# Mutating a minibinder against an Smr domain-containing protein

The target is an Smr domain-containing protein from Ignavibacteriota.

Target sequence: MHNYIYTLDIAHPPVSSDEAEVIMQVEVRKIRNSSSLRVLKIIHGYGSGGRGGTLKTTIRNWLFENRSSFRCMIDGEQANIYNEDIQQMLRECGHNADTDLRSPNRGITIVWVK

Starting binder: MPSEEELRAEARRYEAEVRRIIRRIRERGHGDDDDDDIEFFAQMARYLEKALARGDVPLVRLIIRLLLEELRRQ

In silico complex, binder last:
């Protein structure tokens, strides 16, 4: 079983919004250039402990603005086995045991890069 | 802890290094594959310039660290 998902945690400890944008440039490029990684799972939080809500907004806005750089973004709230983007991702990339593909999580965003 | 002046000097050295890397890629490149690398390094230099202009020390340090990680690949 190949693990094609890279998990990026920018919420523990939280980074600033400007730091998040720089990190996103680097991390999307890392996945794009990888021989084995295809998906970026971002842990950004959702609304307490400092910058959770602001960071979530920054990340999702950045992803929307830069969506030509990847195939799609999937809000963690929409992650489950019936999600059409997740099903297509699993068909193309293979099965994956990550529970965040099957259970909604409002503190993450899943980015299918390639 | 380095002073703001020391950090600015360090950042200028990395900007110069990035420009040298871009020149090297252009001199040996065969076009399209190298354009992504040139754009990435140019963007990182722009982020570094903006962070310095704001005096955002943590951001400058982060950008330098991320550039060091990329330069090791060279």
């Amino acid at each position: 079983m190949h693990n094609y998902i890279y998990t990026l945690d920018i919420a523990h400890p939280p980074v600033s919004s400007d730091e998040a944008e720089v990190i996103m440039q680097v991390e999307v490029r890392k996945i794009r250039n990888s021989s084995s990684l295809r998906v970026l799972k971002i842990i950004h939080g959702y609304g307490s402990g400092g910058r959770g809500g602001t960071l979530k907004t920054t990340i999702r806005n950045w992803l929307f603005e830069n969506r030509s750089s990847f195939r799609c973004m999937i809000d963690g709230e929409q992650a489950n086995i019936y999600n059409e983007d997740i099903q297509q991702m699993l068909r193309e990339c293979g099965h994956n045991a990550d529970t965040d593909l099957r259970s909604p999580n409002r503190g993450i965003t899943i980015v299918w890069v390639k | 802890m380095p002073s703001e002046e020391e950090l600015r000097a360090e950042a200028r050295r990395y900007e110069a290094e990035v420009r040298r890397i871009i020149r090297r890629i252009r001199e040996r490149g065969h076009g399209d594959d190298d354009d992504d690398d040139i754009e990435f390094f140019a963007q990182m230099a722009r982020y570094l310039e903006k962070a310095l202009a704001r005096g955002d020390v943590p951001l400058v340090r982060l950008i330098i660290r991320l550039l060091l990680e990329e330069l090791r690949r060279q």

All structures and binding effects here are computed predictions, not measurements.

1. After D37S, F40W and R54F, the binder is predicted to bind far more loosely than the starting design. Trp40 keeps the old packing on the target's Val26 and Arg29 and adds a hydrogen bond to its Gln25 backbone. But Ser37 and Phe54 give up salt bridges to the target's Arg29 and Asp18, which may outweigh that gain.

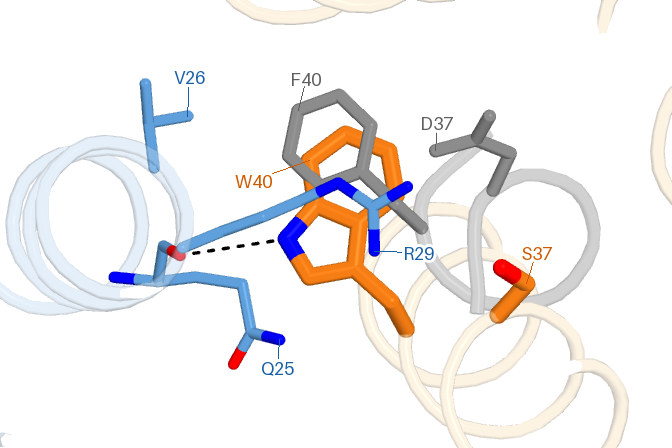
F40W and D37S by the target's Gln25, Val26 and Arg29, with old side chains gray, new ones orange and target residues blue. The close-ups each come from a single predicted structure, whose polar contacts are dashed; the text goes by what most predictions agree on, which may be fewer bonds.

2. Per the model, binding after Y47T, P58N and L59D drops sharply, and the binder cannot be placed reliably. Tyr47 had packed on the target's Val22 and Gln25, and Leu59 on its Asp18 and Glu19. An aspartate beside those acids would plausibly be repelled.

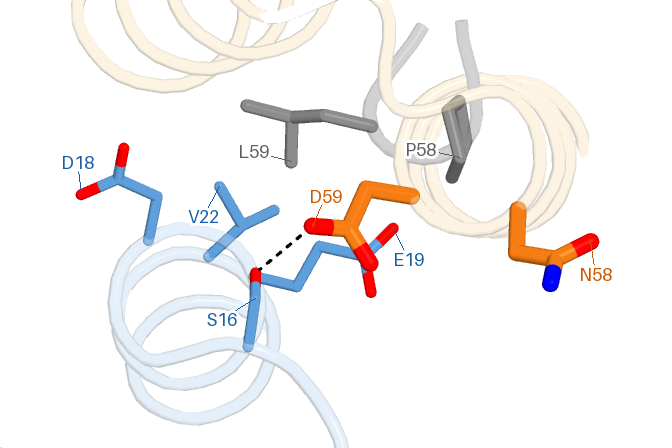
L59D and P58N near the target's Ser16, Asp18, Glu19 and Val22.

3. With Q43H and L62E in place, predicted binding is much weaker than for the starting design, again with no dependable pose. Gln43 had rested on the target's Gln25, and Leu62 on its Glu19 and Ile23. Glutamate may be a poor fit between another acid and a greasy side chain.

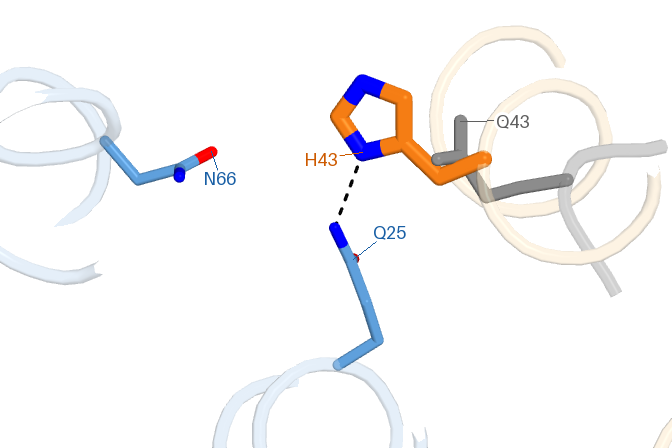
Q43H near the target's Gln25 and Asn66.

4. After D37E, F40I and Q43A, the binder is expected to bind far more loosely. Its placement is uncertain, so the new contacts are unknown. Isoleucine may not replace the broad ring that Phe40 laid across the target's Val26 and Arg29.

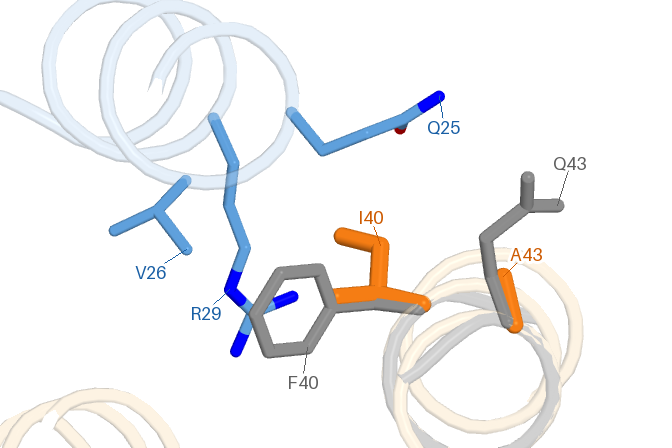
F40I and Q43A overlaid on the earlier pose, with the target's Gln25, Val26 and Arg29.

5. Modelled binding after R54M, I63Y and E70Q falls steeply, and no trustworthy pose emerges. The mutations remove the charges that paired with the target's Asp18 and Arg29, and put a bulky ring where Ile63 met its Val22. Any of these could be costly.

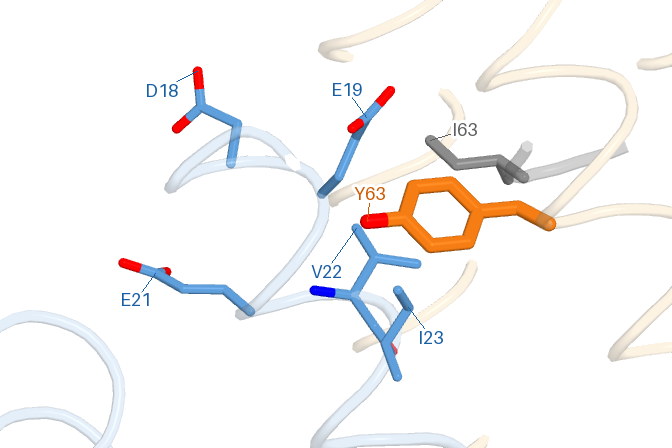
I63Y overlaid on the earlier pose, with the target's Asp18, Glu19, Glu21, Val22 and Ile23.

6. With D36Y, Q43H and E70Y in place, binding is predicted to be much weaker. Tyr36 packs on the target's Arg29 and Arg32, while His43 and Tyr70 hydrogen-bond to its Gln25 and Arg29, respectively. These gains may not repay the loss of two negative charges near the arginines, including Glu70's salt bridge to Arg29.

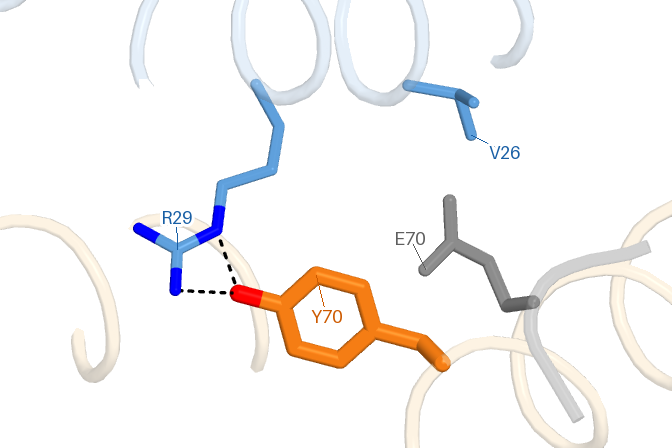
E70Y beside the target's Val26 and Arg29.

7. After Q43E and Y47R, the binder is predicted to bind more tightly, and this mutant replaces the starting design as the running best. Arg47 trades tyrosine's packing on the target's Val22 and Gln25 for a salt bridge to its Glu21, while Glu43 only grazes Gln25. The binder's Asp36 also gains a bridge to the target's Arg32. Better charge matching is a plausible explanation.

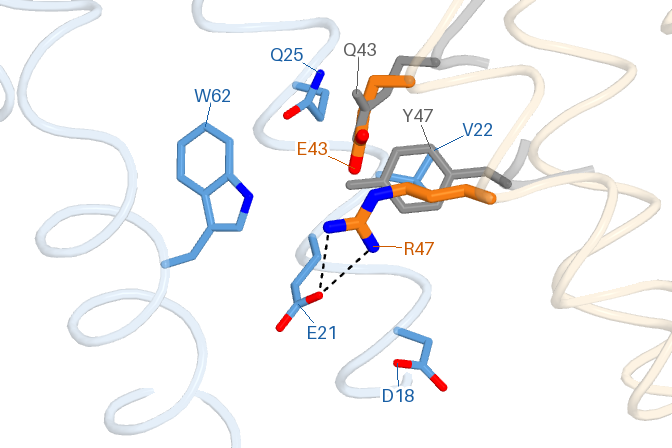
Y47R and Q43E with the target's Asp18, Glu21, Val22, Gln25 and Trp62.

8. Per the model, binding after R8A, E15L and D36E moves upward, and all three carry forward into the new running best. Positions 8 and 15, in the binder's first helix, have no lasting target contact before or after. Glu36 keeps the bridge to the target's Arg32, so the contacts don't explain the gain.

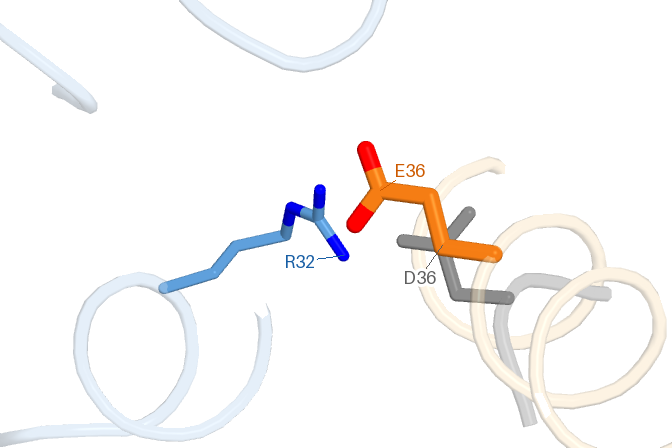
D36E beside the target's Arg32.

9. With I25L and L68A in place, predicted binding is about the same, so the running best stays. Neither position engages the target, although the binder's Arg47 picks up packing on the target's Val22.

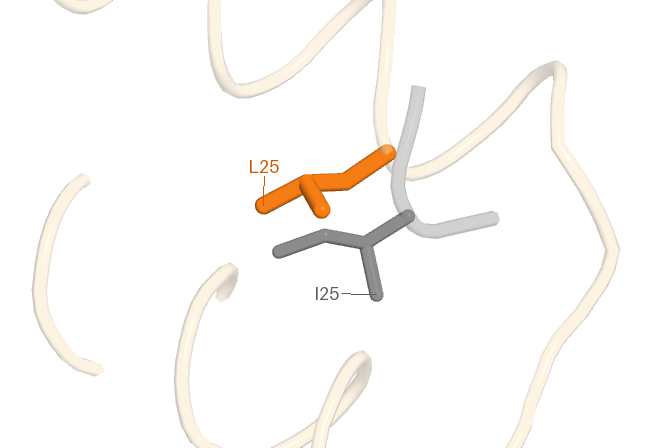
I25L, with no target residue close enough to draw.

10. After A42S and R73K, the binder is expected to bind as before, and neither mutation is kept. Arg73 sat near the target's like-charged Arg29 in the starting design, but in the running best neither position makes steady contact.

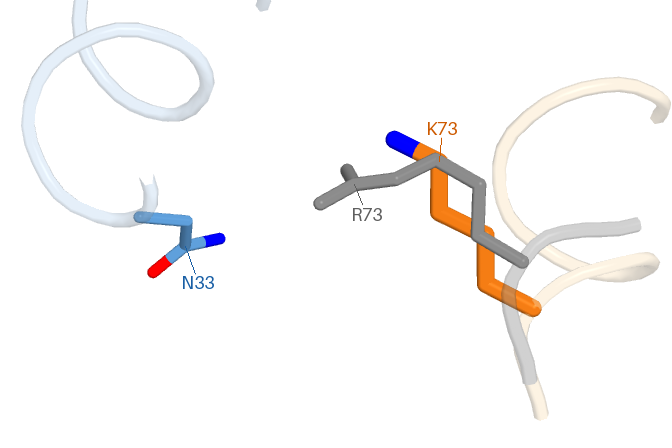
R73K near the target's Asn33.

11. Modelled binding after E43H and R54K moves downward relative to the running best. His43 packs on the target's Gln25, and Lys54 still bridges to its Asp18, so no lost contact explains the decline. Lysine may be an imperfect substitute for arginine's broad charged group, or histidine may suit position 43 poorly.

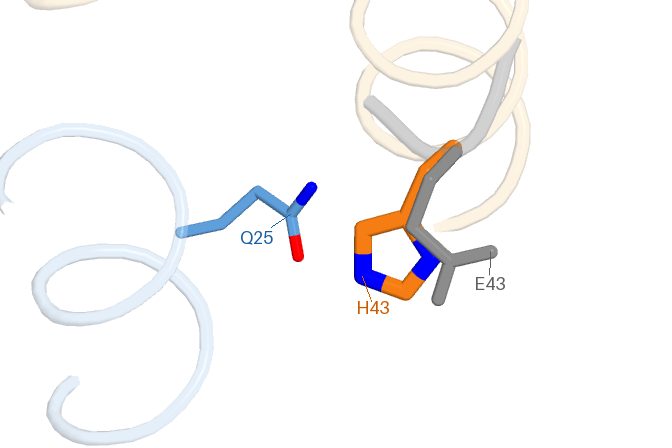
E43H beside the target's Gln25.

12. With F41K, R47K and R54S in place, predicted binding is far weaker than for the running best. Lys47 preserves the bridge to the target's Glu21, but Ser54 loses the one to its Asp18. Lys41 also brings a positive charge close to the target's Arg29, which phenylalanine only brushed. Both changes plausibly spoil the charge match.

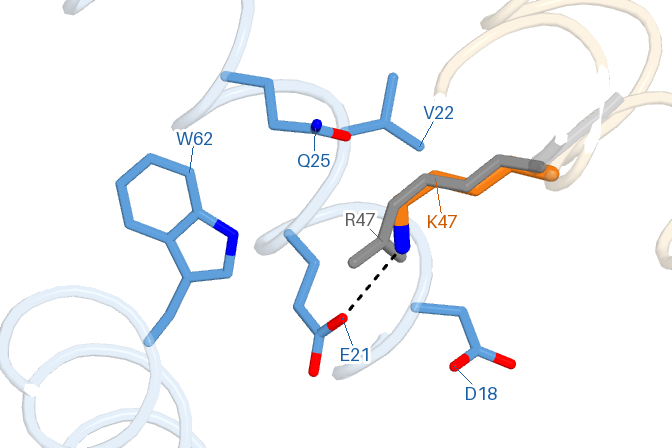
R47K with the target's Asp18, Glu21, Val22, Gln25 and Trp62.

13. After S3T and D32P, the binder is predicted to bind as before, and the running best stands. Position 3, near the binder's N-terminus, and position 32, in its second helix, hold no steady contact with the target in either form.

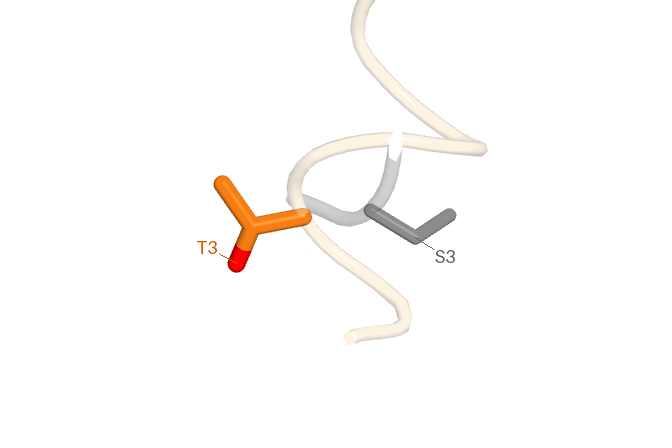
S3T, with no target residue close enough to draw.

14. Per the model, binding after R47Y, L62I and R73S drops sharply. Tyr47 regains its packing on the target's Val22 and Gln25, but offers Glu21 a hydrogen bond in place of a salt bridge. Ile62 still meets the target's Glu19 but loses Ile23, and position 73 stays out of contact. Either loss could matter.

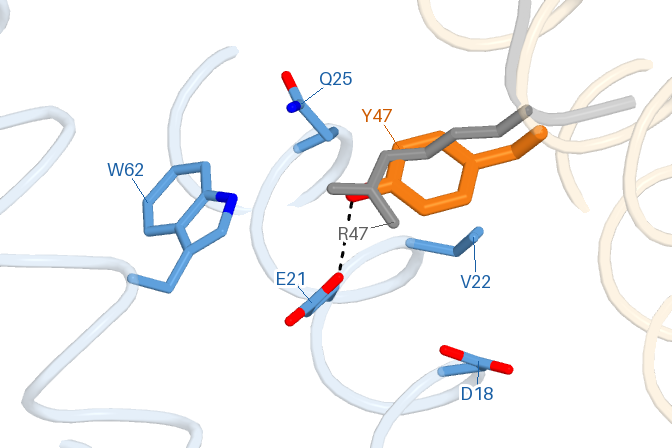
R47Y with the target's Asp18, Glu21, Val22, Gln25 and Trp62.

15. With M44N and L66I in place, predicted binding is weaker than for the running best. Ile66 packs on the target's Val26 as leucine did. Asn44 hydrogen-bonds to the target's Gln25 but gives up methionine's packing on Val22 and Val26, suggesting that these valines prefer a nonpolar partner.

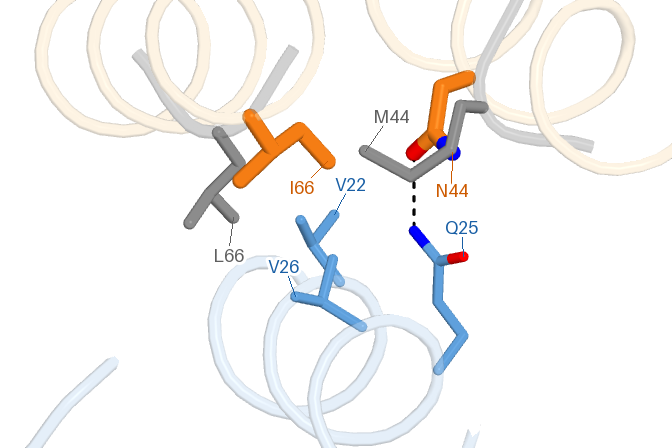
M44N and L66I with the target's Val22, Gln25 and Val26.

16. After E43Y, R47K and L66W, the binder is expected to bind far more loosely. Tyr43 packs on the target's Gln25, Lys47 bridges to its Asp18 and Glu21, and Trp66 keeps leucine's contact with its Val26. The contacts don't account for the drop, though the two large rings might crowd the interface.

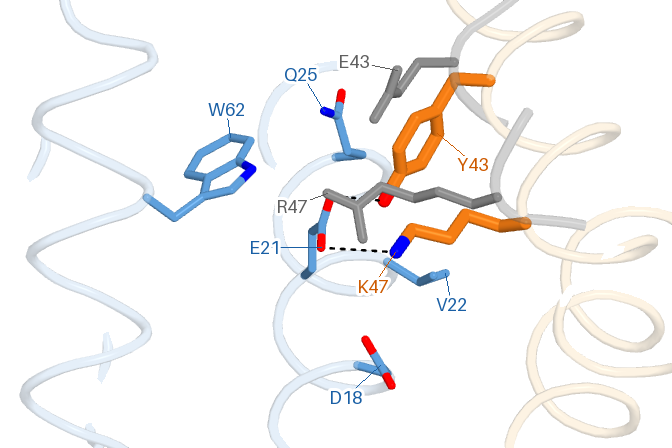
R47K and E43Y with the target's Asp18, Glu21, Val22, Gln25 and Trp62.

17. Modelled binding after D37A and L66A moves neither up nor down, and neither mutation is kept. Ala37 loses the bridge to the target's Arg29, and Ala66 hardly reaches its Val26. The binder's Glu36 now bridges to Arg29, and its Leu62 packs on the target's Val22, which may compensate.

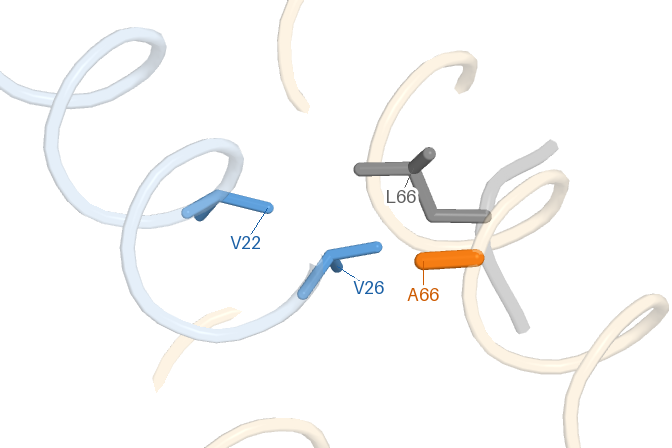
L66A near the target's Val22 and Val26.

The best design overall is mutant 8, which carries R8A, E15L, D36E, Q43E and Y47R. It is predicted to bind far better than the starting design, with a confidently modelled interface.

Final binder: MPSEEELAAEARRYLAEVRRIIRRIRERGHGDDDDEDIEFFAEMARRLEKALARGDVPLVRLIIRLLLEELRRQ

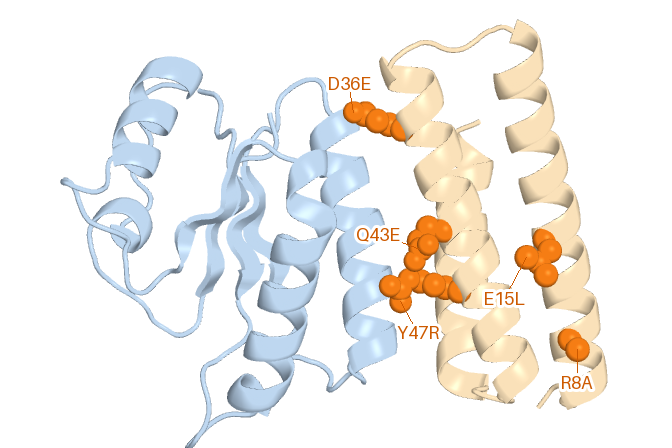
The final complex, with the target pale blue, the binder pale orange and side chains that differ from the start as orange spheres.

The predictions favor a binder whose second and third helices cover a nonpolar patch on the target and match the charges on either side. The binder's Phe40, Met44, Leu62 and Ile63 cover the target's Val22, Ile23 and Val26, while its Leu59 rests against the target's Asp18 and Glu19. These positions seem to want hydrophobic side chains close to their present shapes. The binder's Leu66 also meets Val26, but looks less essential, since alanine is tolerated there alongside D37A.

Toward the target's acidic side, the predictions favor arginines at binder positions 47 and 54, paired with Glu21 and Asp18. Every mutant that replaces either arginine fares worse, even with lysine, although always alongside other mutations. Toward the basic side, they favor acids, with the binder's Glu36 facing the target's Arg32, and its Asp37 and Glu70 facing Arg29. Asp37 appears dispensable when Glu36 can take over.

They argue against acids at binder positions 59 and 62, a positive charge at 41, and trading salt bridges or nonpolar packing for hydrogen bonds. Mutants that introduce large rings at 43, 63, 66 or 70 also fare worse. Since mutations always come in groups, each single-position preference remains an inference.